# Redesigning a minibinder against a CheW-like protein

The target is a CheW-like domain-containing protein from Pseudobdellovibrionaceae.

Target sequence: MKITQKFLSFIVGNECFAIPLLKVREVIGMPDVTAIPQAPNHVVGIINLRGQIITIFDLRSRLNANTKGEQPTVIICEMPFGQMGIIVDLVSSVLSAESEQISEVPPGSRAASHDFITSIYSKDDELILMLDVERVIGRDIKVSHTASAA

Starting binder: EIDRIMRLFDRYGRRFRDLVLEFFEFLRSVFSKEELLDLFEKRGGEGLFSVFMHVFYNRFKRHDEDFEEEFPDRDDFYEFFREFFRELRRRLAQ

The predicted pose of the binder on its target:
């Protein structure tokens, strides 16, 4: 049992996603975000979290989902370029993924149209879309995040 | 210390104790002892506490209509969870 087989699951709209637990730094309630004029797509703005400037990305907007909760949650993720926050509807659970529970995304499915969905986890009729956070936020965010380090 | 955990259980009642114990059993179903210790070493305590606190809250708030009545102060809930996980880590290290 390796820690790299552990995931944090969360809800956006009507779907459940997961990211590697080792990429998760912390989870916070929705903070006051400082808006950035003409920000990259789906970037809400920035926050100052204990002296660190963190870009806040709205995953719900990126996935074109209807919001369900009145108080969304932010997952602070570790990225090669620094920390980044993603807004989700709610954090759901933690799970351990065995190889037998992981399958390829079916060709022609809605999930297959998104290069940031890497695989599907299934257990007890539960389906969770494994998400590559770096792919979902795109290259433009990496450049913006580096430029704002002052 | 066990005394601090017992005071927290006394403050929040028998039902809260049962939920915390259920959550502990859930975590043991996901993580081995060694995996939890390794996770604490790699991520530190405070970040991981926030993750487990939100998982706990969502797991029981959505399925327990009395939950908010027993825990009206989120700061007290966060503090309890920090103390609970410090004790959990100590027990796993034995």
């Amino acid at each position: 049992m390796k820690i790299t087989q552990k995931f944090l699951s969360f809800i956006v709209g009507n779907e459940c996603f997961a990211i590697p637990l080792l990429k998760v730094r912390e989870v916070i309630g929705m903070p006051d975000v400082t808006a950035i004029p003409q920000a990259p797509n789906h970037v809400v703005g920035i926050i100052n979290l204990r002296g660190q400037i963190i870009t806040i990305f709205d995953l719900r907007s990126r996935l074109n989902a209807n919001t369900k909760g009145e108080q969304p949650t932010v997952i602070i993720c570790e990225m090669p370029f620094g920390q980044m926050g993603i807004i989700v509807d709610l954090v759901s659970s933690v799970l351990s993924a065995e190889s037998e529970q992981i399958s390829e995304v079916p060709p022609g499915s809605r999930a297959a149209s998104h290069d940031f969905i890497t695989s599907i986890y299934s257990k007890d009729d539960e389906l969770i879309l494994m998400l590559d956070v770096e792919r979902v936020i795109g290259r433009d965010i990496k450049v913006s995040h580096t430029a704002s380090a002052a | 210390e066990i005394d601090r955990i017992m005071r927290l259980f006394d403050r929040y009642g028998r039902r809260f104790r049962d939920l915390v114990l259920e959550f502990f059993e859930f975590l043991r179903s996901v993580f081995s002892k060694e995996e939890l210790l390794d996770l604490f070493e790699k991520r530190g305590g405070e970040g991981l506490f926030s993750v487990f606190m939100h998982v706990f809250y969502n797991r029981f708030k959505r399925h327990d209509e009395d939950f908010e009545e027993e825990f009206p102060d989120r700061d007290d809930f966060y503090e309890f969870f920090r103390e609970f996980f410090r004790e959990l880590r100590r027990r796993l290290a034995q």

All the structures and binding effects described here were computed, and none was measured.

## Round 1: F31D and L39F

Binder F31, in the loop after helix 2, lay against target K6, L21 and V94, while L39 in helix 3 touched target I3 and L21. The F31D/L39F change was predicted to hurt binding. F39 added a contact with target L22, but D31 turned to hydrogen-bond with the target's M1 backbone, and binder V30 lost its contacts. A carboxylate was probably a poor replacement for a ring on a largely nonpolar patch.

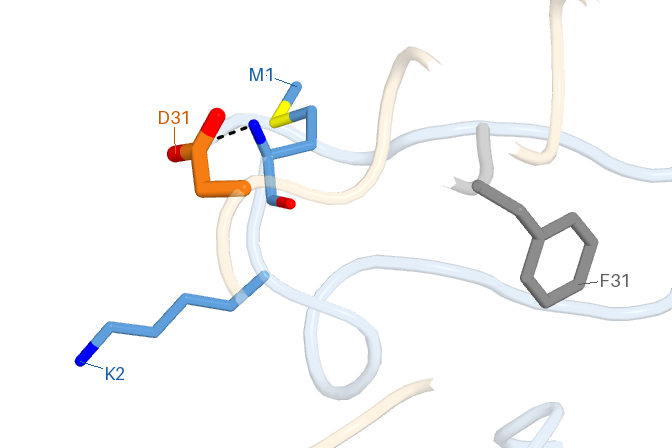
F31D near target M1 and K2, with the old binder laid onto the new pose; old side chains are gray, new ones orange and target residues blue. Throughout, dashed lines are the polar contacts of just the one model drawn; a bond that most other predictions lack is treated as absent in the text.

## Round 2: F26I and E35A

In the starting design, F26 in helix 2 rested on target V94, and E35 in helix 3 formed a salt bridge with target K6. With F26I and E35A, the predicted affinity fell sharply. No reliable pose emerged. Shrinking the nonpolar contact and removing the charge pair could each have contributed.

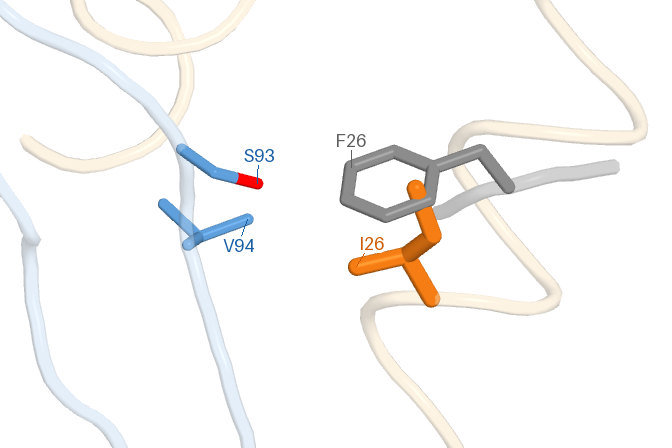
F26I beside target S93 and V94, with the variant laid onto the earlier pose.

## Round 3: L27P and D38N

Binder L27 only grazed target V94, as D38 did target I3. The L27P/D38N variant's modelled engagement faded drastically, and it could not be placed with confidence. With so little direct contact at stake, the likelier cause was proline disrupting helix 2, which carries F26 and V30.

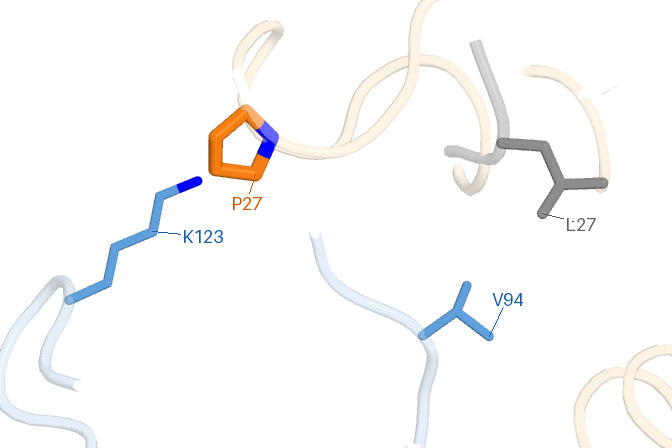
L27P with target V94 and K123, the variant laid onto the earlier pose.

## Round 4: L27V, L39R and V55I

Binder L27 brushed target V94, L39 met target I3 and L21, and V55 in helix 4 sat on target S93. Judged against the best design so far, still the starting one, this variant's predicted hold was looser. I55 spread across target V91, S92 and S93, and binder R59 bonded to S93. However, R39 lost I3, V27 made no lasting contact, and binder F26 left V94. The nonpolar losses apparently outweighed the gains.

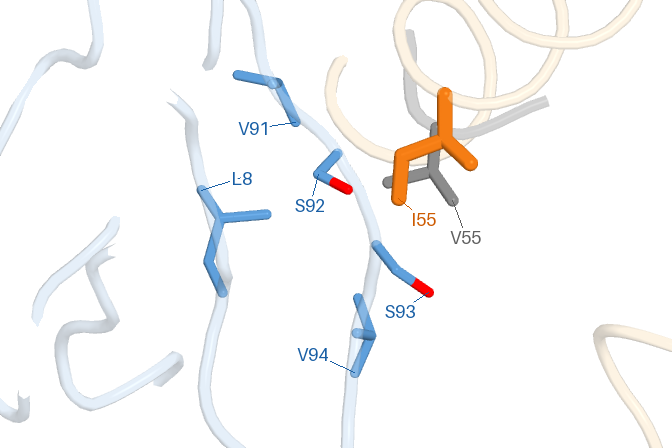
V55I among target L8, V91, S92, S93 and V94.

## Round 5: L39Y, G47F and S50P

Binder L39 leaned on target I3 and L21. In helix 4, G47 skimmed target R25 and E26, and S50 hydrogen-bonded to the target's V27 backbone. When L39Y, G47F and S50P were introduced, the predicted complex was much weaker, with no dependable pose. Proline lacks serine's hydroxyl and strains a helix, and the two new rings may have crowded the interface.

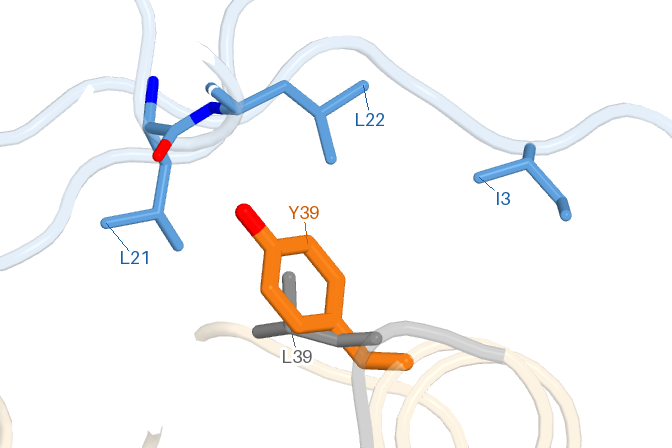
L39Y near target I3, L21 and L22.

## Round 6: L27E, E35R and D38A

Binder L27 and D38 lay at the fringes of target V94 and I3, respectively, while E35 paired with target K6. The triple change was predicted to hurt binding badly, and the binder found no convincing position. R35 would set a positive charge against K6, a plausible cause, though E27 also brought charge near a nonpolar surface.

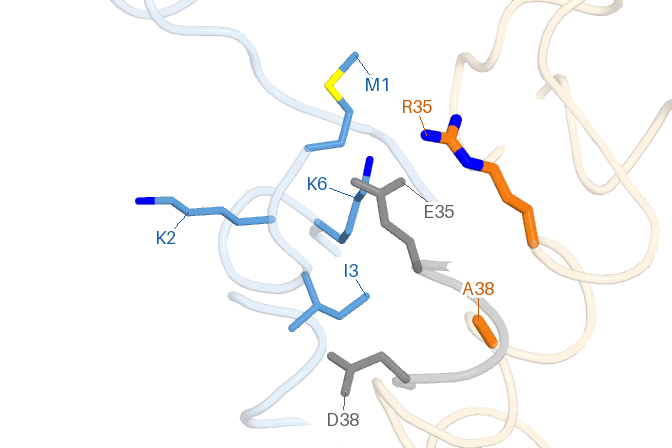
E35R and D38A near target M1, K2, I3 and K6, with the variant laid onto the earlier pose.

## Round 7: R74L and R89K

Both arginines belonged to the binder's helix 6, and neither touched the target consistently. With R74L and R89K, the predicted affinity rose, and this variant became the best design so far. The new side chains also stayed clear of the target, although binder N58 picked up target L90. Any benefit was presumably indirect, since the contacts offer little explanation.

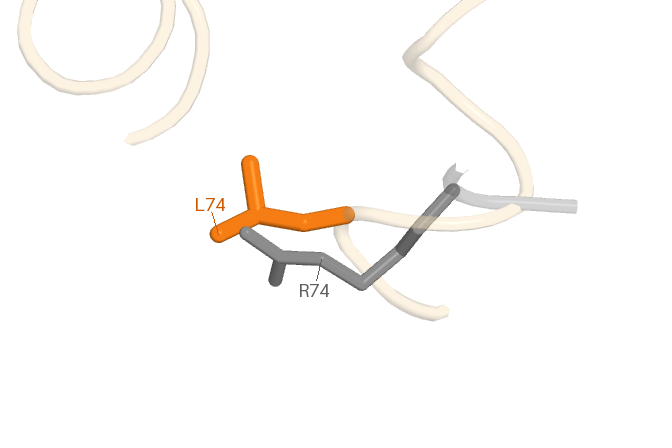
R74L, with no target residue close enough to be drawn.

## Round 8: L39M and G47R

In the round 7 design, L39 touched target L21, and G47 lay just within reach of target R25 and E26. The L39M/G47R variant's predicted engagement faded. M39 held no stable contact. R47 hydrogen-bonded to the backbone of target L21 and V24, but binder R43 lost its own bonds to the L22 and V24 backbone. The new arginine seemed to displace the old one from the same stretch of target.

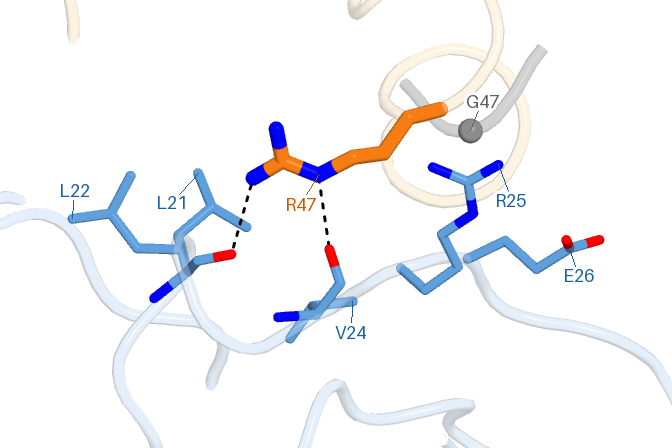
G47R beside target L21, L22, V24, R25 and E26.

## Round 9: E35R, S50I and R62S

Binder E35 paired with target K6, S50 bonded to the target's V27 backbone, and the loop residue R62 formed a salt bridge with target E70. Against the best design so far, this variant's computed hold was far looser, and its pose was unresolved. Three polar interactions had been given up at once, so none could be singled out.

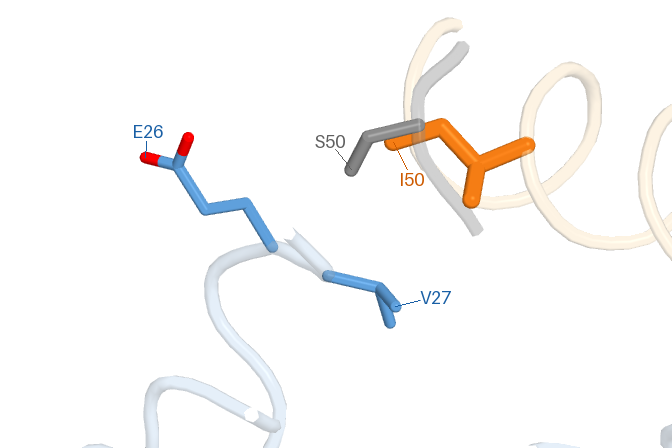
S50I near target E26 and V27, with the variant laid onto the earlier pose.

## Round 10: R43E and V55L

Binder R43, in helix 3, bonded to the backbone of target L22 and V24, despite the like charge of target R25 nearby. V55 touched target S93. When R43E and V55L were introduced, the modelled complex was much weaker. L55 reached target V91 through V94, but E43 made no lasting contact, even with R25. Glutamate cannot donate hydrogen bonds to backbone carbonyls as arginine can, which probably mattered more than easing the repulsion.

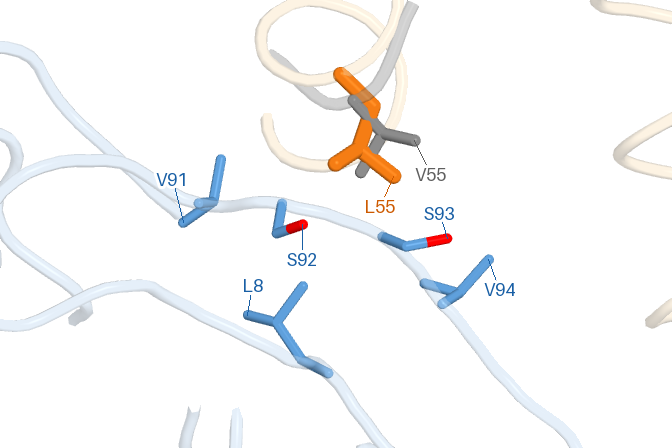
V55L among target L8, V91, S92, S93 and V94.

## Round 11: L21E, F26E and G47R

The binder's own L21, in helix 2, had no regular target contact. F26 covered target V94, and G47 grazed target R25 and E26. The combined change was predicted to hurt binding severely. Neither glutamate engaged the target, and R47 again bonded to the target's V24 backbone while R43 lost its bonds. That apparent competition was probably compounded by putting a charge where a ring had met valine.

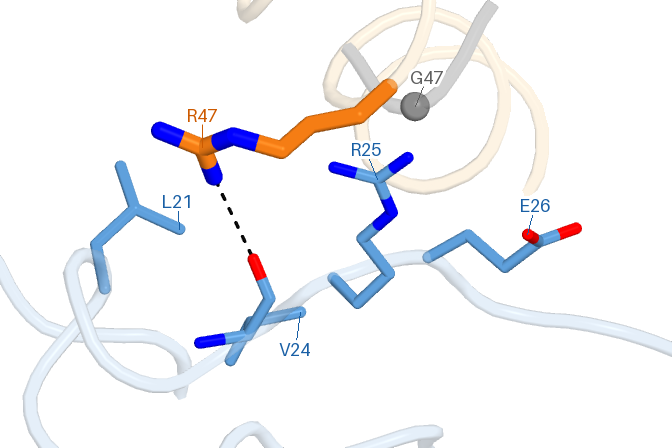
G47R beside target L21, V24, R25 and E26.

## Round 12: F26Y, F31L and S50K

Binder F26 and F31 shared target V94, with F31 also reaching target K6 and L21, and S50 bonded to target V27. With these substitutions, the predicted affinity dropped steeply. The pose shifted: Y26 scarcely reached V94, L31 kept only K6, and binder K50 ended up near the target's R50, another positive charge. The two conservative replacements may have fitted poorly, or the lysine may have moved the whole binder.

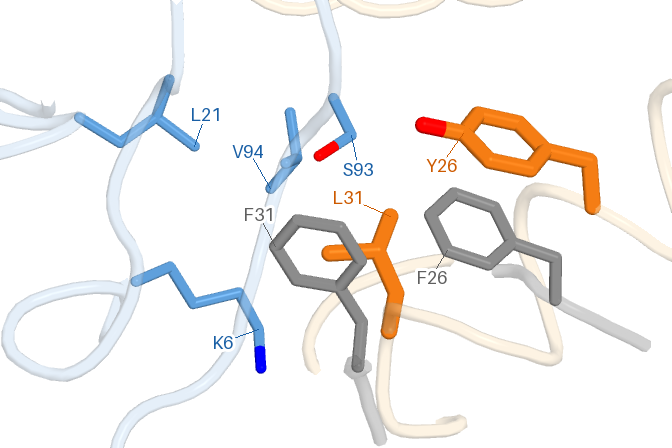
F31L and F26Y with target K6, L21, S93 and V94.

## Round 13: F31I, R43A and R62Q

Binder F31 spanned target K6, L21 and V94, R43 bonded to the target's L22 and V24 backbone, and R62 paired with target E70. This variant's modelled engagement faded greatly. I31 only brushed K6, Q62 lost the target, and A43 made just a main-chain hydrogen bond to target R25. Binder F26 and V30 also left V94, suggesting that F31 had supported its neighbours.

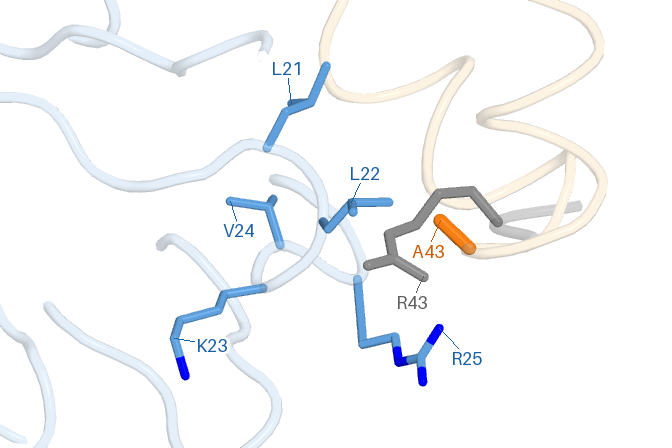
R43A beside target L21, L22, K23, V24 and R25.

## Round 14: F31G and R62K

Here F31 again started on target K6, L21 and V94, and R62 on target E70. Compared with the best design so far, the F31G/R62K variant's predicted hold was much looser. Neither new residue kept a contact, and binder V30 slipped off target L95. Removing the ring was the likelier cause, given the other results at position 31, though lysine also failed to preserve the salt bridge.

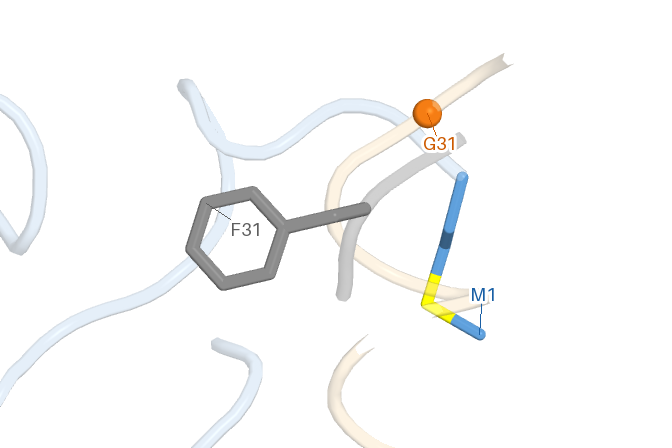
F31G near target M1, with the old binder laid onto the new pose.

## Round 15: D38E, F40L and K42L

All three positions lay in the binder's helix 3. D38 and F40 had no consistent target contact, and K42 grazed target L22. When the substitutions were introduced, the predicted complex was tighter, making this the best design so far. E38 rested on target M1 and I3, L42 brushed target L22 and R25, and L40 stayed uninvolved. Binder R43 gained contact with target R25, and F52 with target V94. Glutamate's extra reach and one less positive charge near R25 may both have helped, but neither was tested alone.

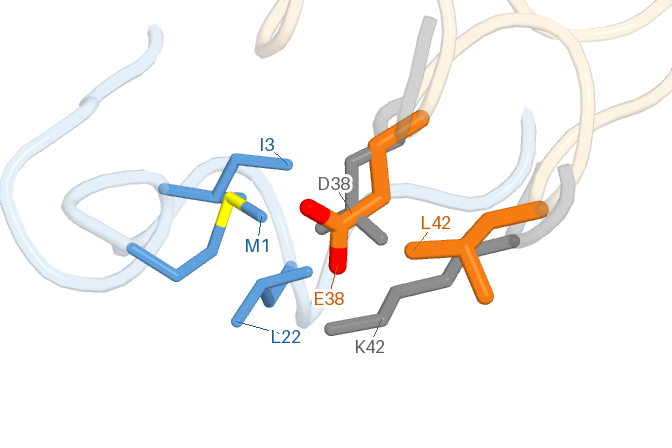
D38E and K42L with target M1, I3 and L22.

## Round 16: R43S and S50G

In the round 15 design, R43 bonded to the target's L22 and V24 backbone and lay against R25, while S50 bonded to the target's V27 backbone. The R43S/S50G change was predicted to hurt binding greatly. S43 and G50 only skimmed target R25 and V27, respectively. Serine was presumably too short to replace arginine, and glycine had no hydroxyl to offer.

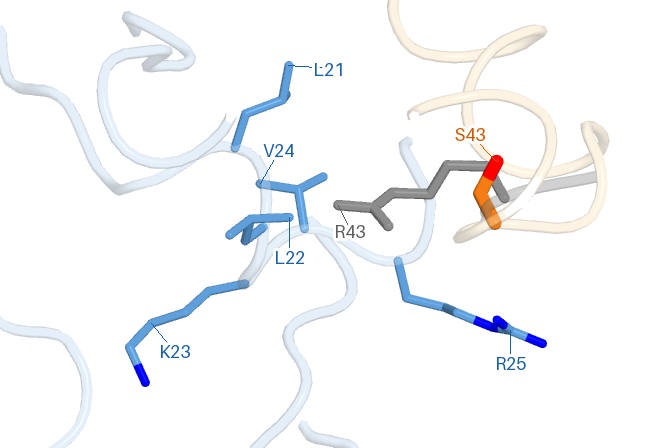
R43S beside target L21, L22, K23, V24 and R25.

## Round 17: S50A and V51G

Binder S50 bonded to target V27, and its helix 4 neighbour V51 lightly touched target L8, L21, V24, V27 and V94. With S50A and V51G, the predicted affinity fell sharply, and no trustworthy pose remained. Besides the missing hydroxyl, glycine may have left a cavity and loosened the helix.

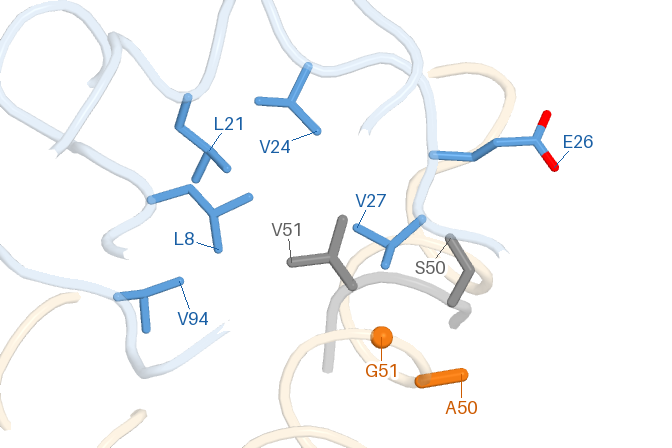
V51G and S50A near target L8, L21, V24, E26, V27 and V94, with the variant laid onto the earlier pose.

## The final design and what the target wants

The best design overall came from round 15 and carried D38E, F40L, K42L, R74L and R89K. It was predicted to bind far better than the start, with a confidently modelled interface.

Final binder: EIDRIMRLFDRYGRRFRDLVLEFFEFLRSVFSKEELLELLELRGGEGLFSVFMHVFYNRFKRHDEDFEEEFPDLDDFYEFFREFFRELKRRLAQ

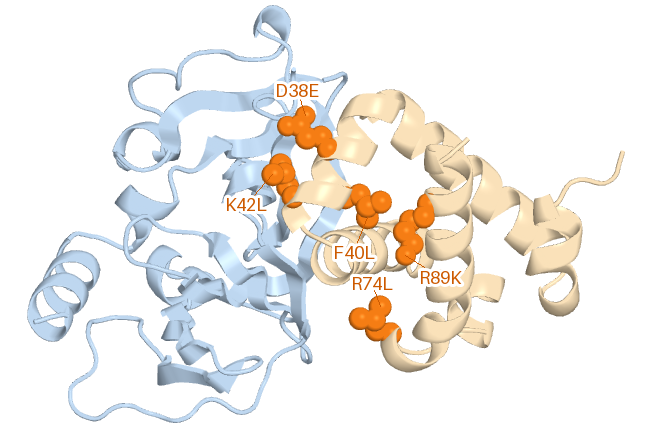
The final complex, with the target pale blue, the binder pale orange and the side chains that differ from the start as orange spheres.

The predictions favor nonpolar cover for target L21, V94 and L95, supplied by phenylalanines at binder positions 26, 31 and 52, valine at 30 and leucine at 39. Near the target's N-terminus, they favor glutamate at 35 to pair with K6, and at 38 to reach M1 and I3.

Exposed target backbone appears to want hydrogen-bonding partners: binder R43 for L22 and V24, S50 for V27, and N58 for V91. Binder H54 completes the interface on target V27, I28 and V91, and V55 on target S93.

The predictions disfavor shrinking or charging the side chains at 26 and 31, reversing the charge at 35, replacing R43 or S50, adding a rival arginine at 47, and putting proline in the interface helices. Every round combined substitutions, so these preferences remain inferences. Both predicted gains left the main contact residues intact and changed only positions at the rim of the interface or away from it.